# A minibinder against a MaoC-like domain-containing protein

The target is a MaoC-like domain-containing protein.

Target sequence: MPELSTAPKLSALYLKAVATGPARRGDGLPDTEYLRRDIEIDRDQLAEYNRVCGFGLRDELPITYPHVLSFPLSVRLMTDPGFPFPLVGLVHVANTIRQECPLLVTDVLTQRVRVADLRPHPKGRQFDVITETSAGGAVVWRETSTYLRRGGAPEQAERGEAQARDAAGEPARQPGEATPERDEASGQPAAAAELGATGEPTATWRVPGDTGRRYAAVSGDRNPIHLHPLTAKAFGFPRAIAHGMWSKARCLAAFAERLPDAYSVDVEFRKPLLLPSTADFTMSRQDTGWNFALHARSGKPHLLGEVR

Starting binder sequence: MDAWAELLENPGLSDEEQDAILREIAEQIGSDGRYYLSDDDDDDPWSFTEKEVYENLDEEQLAELRRWE

Structure prediction before any mutation:
Amino acid sequence: MPELSTAPKLSALYLKAVATGPARRGDGLPDTEYLRRDIEIDRDQLAEYNRVCGFGLRDELPITYPHVLSFPLSVRLMTDPGFPFPLVGLVHVANTIRQECPLLVTDVLTQRVRVADLRPHPKGRQFDVITETSAGGAVVWRETSTYLRRGGAPEQAERGEAQARDAAGEPARQPGEATPERDEASGQPAAAAELGATGEPTATWRVPGDTGRRYAAVSGDRNPIHLHPLTAKAFGFPRAIAHGMWSKARCLAAFAERLPDAYSVDVEFRKPLLLPSTADFTMSRQDTGWNFALHARSGKPHLLGEVR
Amino acid sequence: MDAWAELLENPGLSDEEQDAILREIAEQIGSDGRYYLSDDDDDDPWSFTEKEVYENLDEEQLAELRRWE
């Protein structure tokens, strides 16, 4: 298991991703797990992250902040020679985080990142990036990010269609319950999707056109689809789009002090959020937590979420 | 690649400097808009109607977007 003494240089990794992307092929994921120890919190970066995402200043890290710390490790892993997909063009479709206790600005962290579970999707192939964050010798924070590579061989054949139905909705289980043994991890946010369609929003937000650049500056995620309309068009988007993880963080900031010390927050990323835009935020208390959503004014969902 | 390196290796760029570099990157790639417009109200979250492209823009923002079409 490779151990990195410092964070990988993200600029070099992105340059490698651009250069090597077209040649990438294959049907497997690397087994490599990257580890980084002795991660100290940069308080200036944290303060700017909180400002960009709408969090208050606290001694506790926002639950989404360790994702920013591990992002260079994830990019390093997805630029390994054995990784089968171009990094540019991957679509972030889901993100789940479980926190067992708050992480503090004074903690020294260890992070481990791996990829797993390459599987069909109706629009291509998907896989998970799995991150664990440890403090005081215990794993207290776990993340699974699901990415989609659009296209691929299965769509051209009946097997691709059959795999999609088998993966998404097993025939024996009827609609929506194709993978019951994985349902606790997936935490379906179907109820959150209906919040925006049937009720008044909890808040309506103006999302400024420079949101992508502000989040890129603090997170290091400088994918040009977030930075300028021309580069977004080069990748098939009509204008720059918000980072999915900014949208998740912004929604969680609206919870303020309602979140417990230990909880999970699971989201699905749906319609890309064009910049600038107006979005409707909805949150509703449930028996075991909260549902929340971010919708376009048209009612189409950008993000569907659940806190448990 | 030189424009990509300039973007990615220089975190202190002003907005104007980023615009110039990002225009150069876009010209090198060539925008084709494959997922830019859709004739359908559809289930595909990555296709867009013309209304979706232009809504939420004020007059200045709309004029800026049209300069790049």

Every structure and outcome here reflects a computed view of the interface rather than a laboratory measurement.

## Helix 2 and the central loop

The binder with L to I at position 22 is predicted to underperform the starting sequence. In helix 2, L22 rests against the target's L227, H228 and T231, whereas I22 keeps H228 and trades the others for L230. The binder's D15 also loses a backbone hydrogen bond to target R213. Isoleucine branches closer to the backbone and probably fits this surface less well, so the starting design remains the parent sequence.

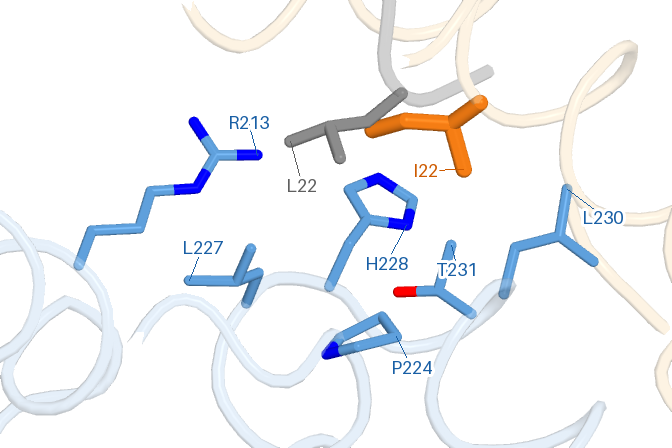
L to I at position 22, with the old side chain gray, the new one orange and target residues, including L227, H228, L230 and T231, blue. These views use one predicted model apiece and draw its polar contacts as dashes; the description keeps to bonds found in a majority of the models.

With D to Q at position 32 and Q to E at position 61, affinity is estimated to be higher than that of the parent sequence. Q32 grazes target A234, where D32 had no steady partner. In helix 4, E61 turns glancing contacts into a salt bridge with target R206 and packing against P276. Either substitution could be responsible, and both are carried forward.

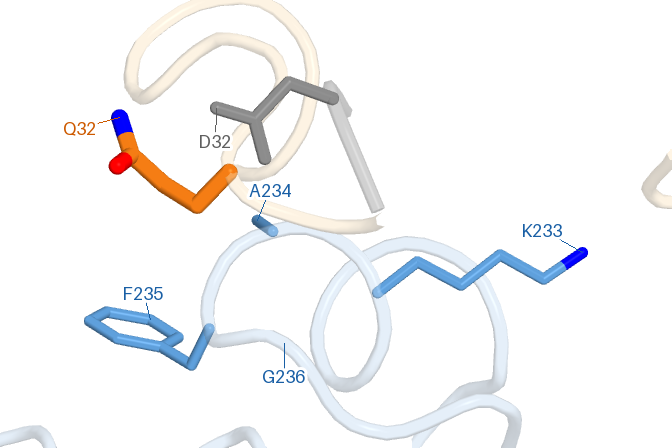
D to Q at position 32, beside target K233, A234, F235 and G236.

Predicted binding after W to F at position 46 is about the same. This loop residue keeps target V91 and exchanges L148 and P272 for R150 and F237, suggesting that either aromatic ring suits this largely nonpolar patch. The parent sequence keeps W46.

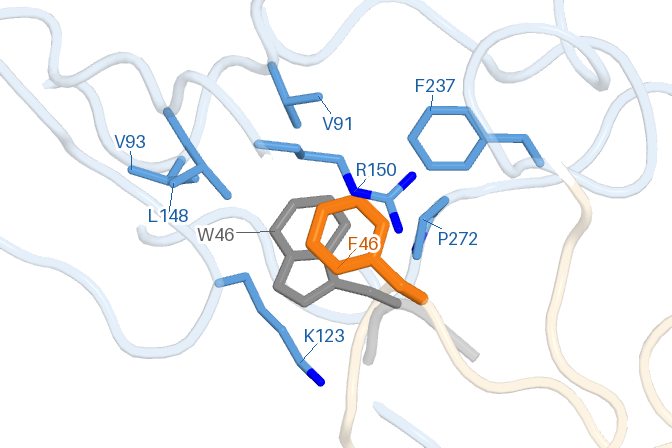
W to F at position 46, among target V91, L148, R150, F237 and P272.

## Contacts along the helices

Together, I to E at position 29 and E to Q at position 61 are roughly neutral for predicted affinity. E29 retains target F235 but loses A234, and Q61 gives up the salt bridge to target R206. The binder shifts, its D43 pairing with target R270 while its E52 parts from target K271. Gains may offset losses, and neither substitution is kept.

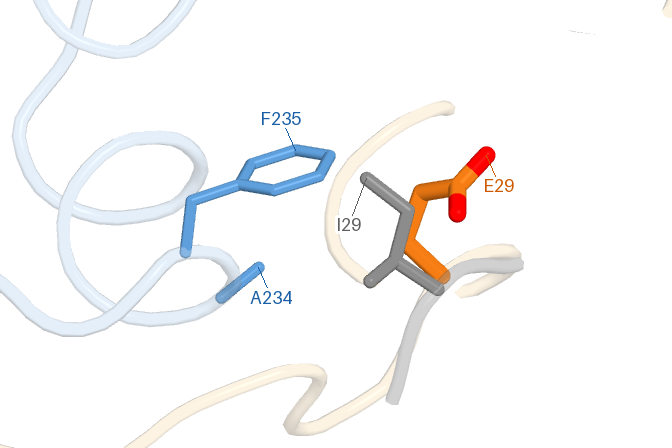
I to E at position 29, next to target A234 and F235.

The next variant adds A to R at position 5 to the parent sequence, and it is modelled as the stronger binder. In helix 1, A5 only brushes target L15, while R5 lies against it, probably using the nonpolar stretch of its long side chain. The binder's Q32 also gains a backbone hydrogen bond with target A234. R5 joins the parent sequence.

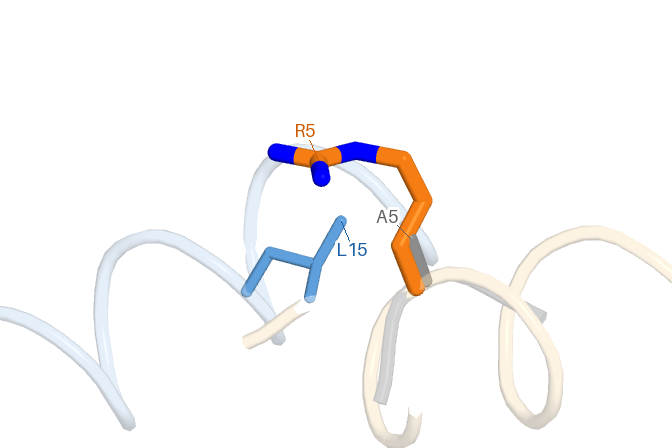
A to R at position 5, beside target L15.

The binder with L to V at position 65 is expected to roughly match the parent sequence. Both side chains meet target R239 from helix 4, so the shorter one appears sufficient but offers no advantage. L65 stays.

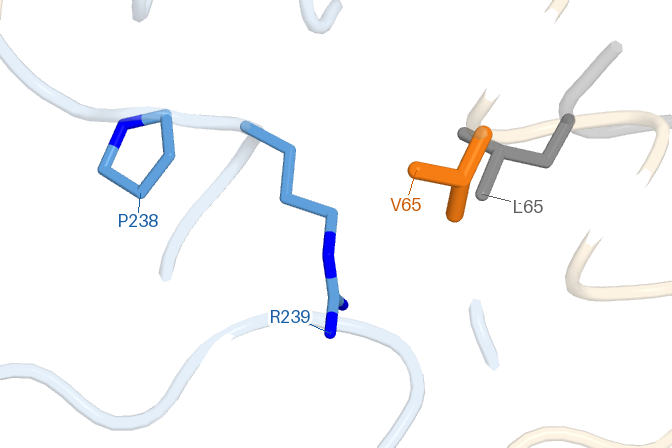
L to V at position 65, near target P238 and R239.

For L to G at position 22, estimated affinity is far lower than that of the parent sequence. Leucine's packing against target L227, H228 and T231 gives way to faint contacts, and the binder's D19 loses its salt bridge to target R213. Glycine probably leaves a gap and may also loosen the helix. L22 is retained.

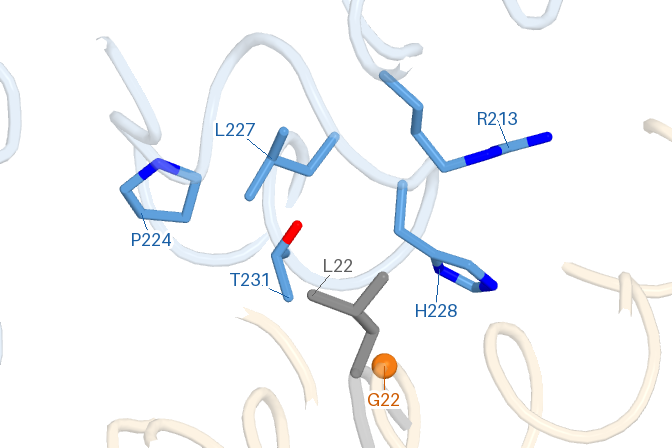
L to G at position 22, facing target R213, L227, H228 and T231.

Computed binding after I to Y at position 29 is essentially unchanged. Tyrosine holds on to target F235 and reaches V88 in place of A234. The site seems to accommodate a larger side chain without rewarding it, and I29 stays.

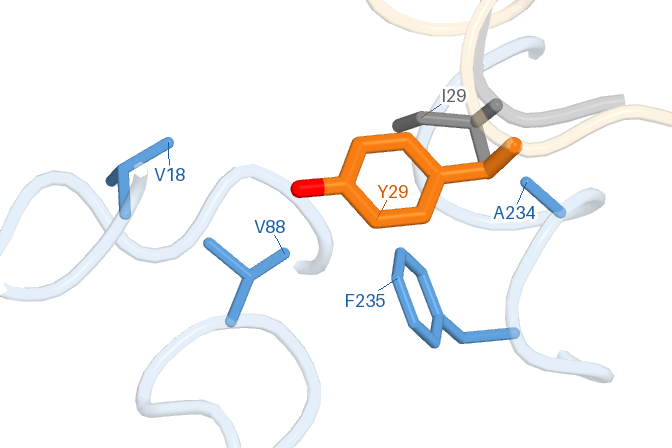
I to Y at position 29, with target V18, V88, A234 and F235.

## The central loop and the face of helix 2

Combining G to I at position 33 with W to F at position 46 enhances predicted affinity. G33 makes little contact, whereas I33 lies against target R150, F235 and G236 and forms a backbone-to-backbone hydrogen bond with A234. In this parent sequence W46 touches target R150 and F237, to which F46 adds V91, K123 and L148. Because F46 alone was neutral earlier, the gain probably comes from I33 or from the pair acting together. Both are carried forward.

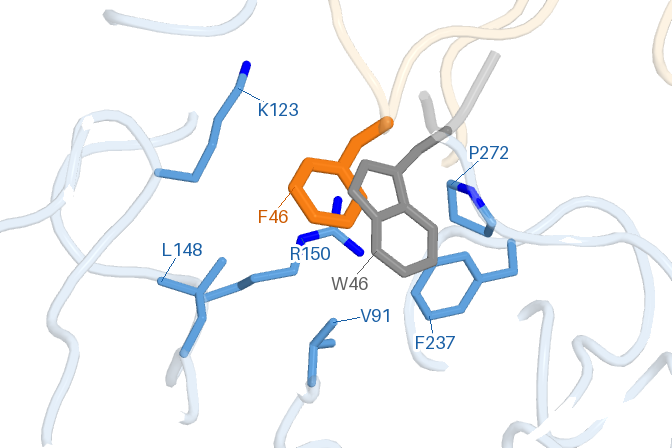
W to F at position 46, surrounded by target V91, K123, L148, R150 and F237.

A variant with L to F at position 22 and D to W at position 42 is built from this new parent sequence, and it is predicted to be much the weaker binder. F22 keeps leucine's partners and adds target R213, while W42 replaces a backbone hydrogen bond to target K300 with packing along G299, K300 and P301. However, the binder's D15 loses its hydrogen bond to R213, and its F46 loses target V91. Either bulky ring may disturb the surrounding fit, and neither is kept.

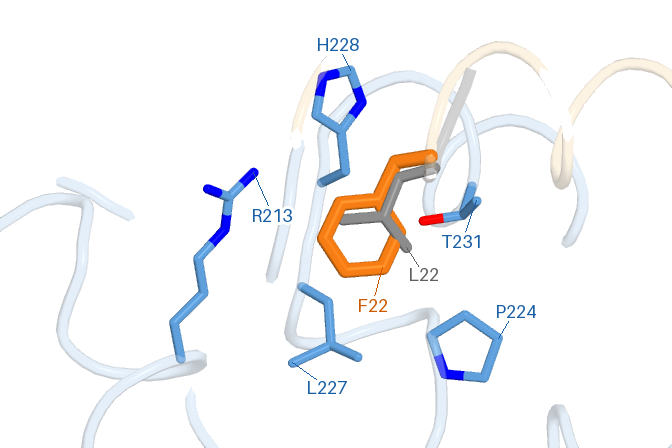
L to F at position 22, against target R213, L227, H228 and T231.

The binder with D to F at position 19 and D to P at position 40 is predicted to fall far short of the parent sequence. D19 forms a salt bridge with target R213 and touches H228, while D40 sits near the like charge of target D166. The variant cannot be placed reliably, so its contacts are unknown. Losing the salt bridge or constraining the loop with proline could outweigh any relief of repulsion. Both aspartates stay.

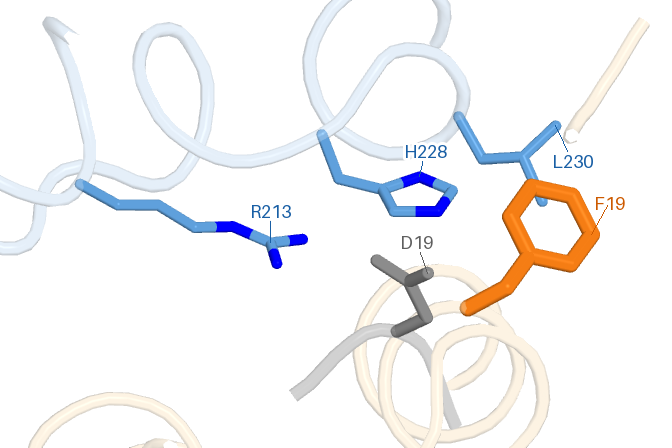
D to F at position 19, with the variant laid onto the parent sequence's pose near target R213, H228 and L230.

With D to S at position 19 and I to F at position 29, affinity is estimated to be far below that of the parent sequence. S19 hydrogen-bonds to target H228 but cannot supply the salt bridge to R213, and the binder's D15 and Q18 lose contacts with that arginine too. F29 meets target F235 just as I29 does. Since position 29 tolerated tyrosine, the lost charge is the likelier cause, though it is not tested alone. The variant is set aside.

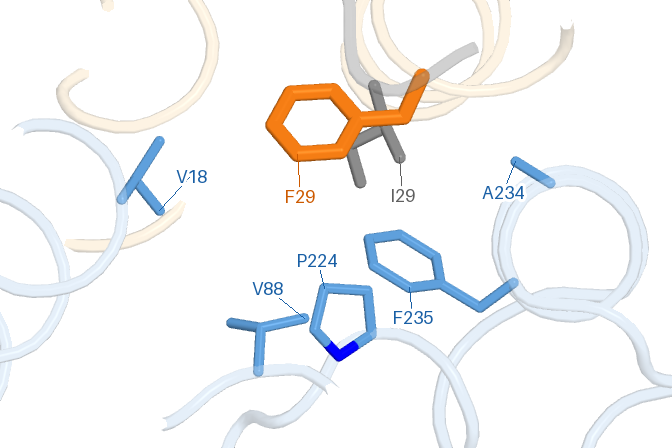
I to F at position 29, near target V18, V88, A234 and F235.

Pairing L to E at position 7 with I to F at position 33 sharply reduces predicted affinity. In helix 1, L7 skims target R222 and L227, but E7 finds no lasting partner. F33 keeps only target F235, losing R150, G236 and the hydrogen bond with A234. The binder shifts, and its M1 leaves target L15, V18 and A19. The effects of the two substitutions cannot be separated, and both are dropped.

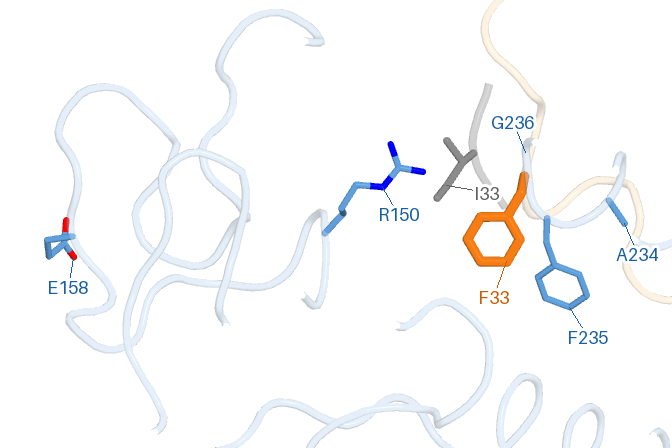
I to F at position 33, among target R150, A234, F235 and G236.

Another variant carries D to E at position 19 and R to D at position 23, and it is modelled as a far weaker binder. In the parent sequence, D19 pairs with target R213 and R23 lies against target L230, but the variant yields no dependable bound structure to compare. Glutamate may be too long for the same pairing, or D23 may sacrifice packing and repel the acid one helical turn away. The parent sequence is unchanged.

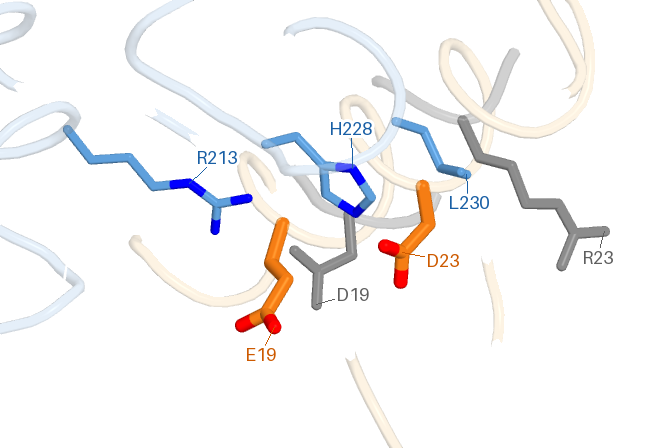
D to E at position 19 and R to D at position 23, overlaid on the parent sequence's pose beside target R213, H228 and L230.

Predicted binding after F to A at position 46 is much weaker. The ring spans target V91, K123, L148, R150 and F237, whereas alanine only grazes G236 and F237. The binder's Q32 and I33 lose contacts as well, suggesting that an aromatic group here helps seat the wider loop. F46 stays.

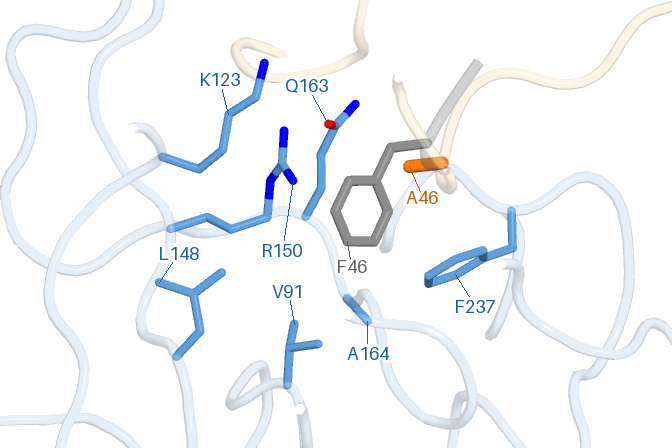
F to A at position 46, with target V91, K123, L148, R150 and F237.

The binder with L to Q at position 22 and L to V at position 65 is expected to underperform the parent sequence by a wide margin. Q22 gains a hydrogen bond to target T231 but loses L227. The binder moves, and its D19 no longer pairs with target R213. V65 still meets target R239 and was neutral alone, which points to the polar replacement of L22 as the likely cause. Neither substitution is kept.

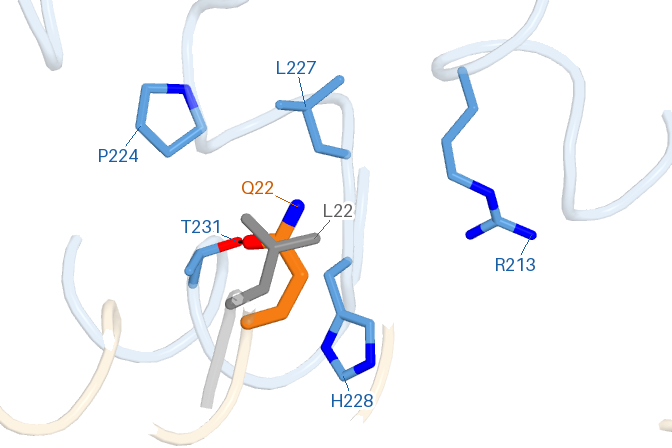
L to Q at position 22, beside target R213, L227, H228 and T231.

## The whole interface

The best design carries R5, Q32, I33, F46 and E61, and is predicted to bind far better than the starting sequence, with a confidently modelled interface.

Final binder sequence: MDAWRELLENPGLSDEEQDAILREIAEQIGSQIRYYLSDDDDDDPFSFTEKEVYENLDEEELAELRRWE

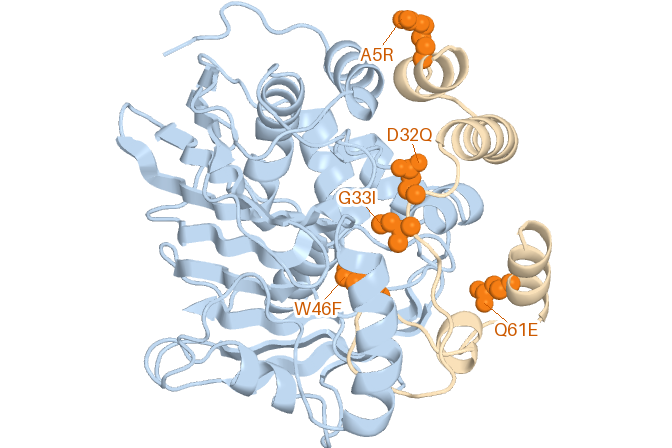
The final complex, with the target pale blue, the binder pale orange and side chains that differ from the start shown as orange spheres.

The predictions favor a binder anchored through helix 2 and the central loop. Position 22 prefers leucine against target L227, H228 and T231, and position 46 needs an aromatic ring, phenylalanine or tryptophan, near target V91, R150 and F237. Aspartate at position 19 appears to suit target R213, and isoleucine at position 33 the surface around target F235, although both readings rest on paired substitutions.

Elsewhere, the predictions favor arginine at position 5 against target L15, and glutamine at position 32 together with glutamate at position 61. Positions 29 and 65 are more permissive. The changes to avoid are stripping the side chain at position 22 or 46, reshaping the leucine at position 22 or making it polar, and disturbing the binder's acidic contacts with target R213.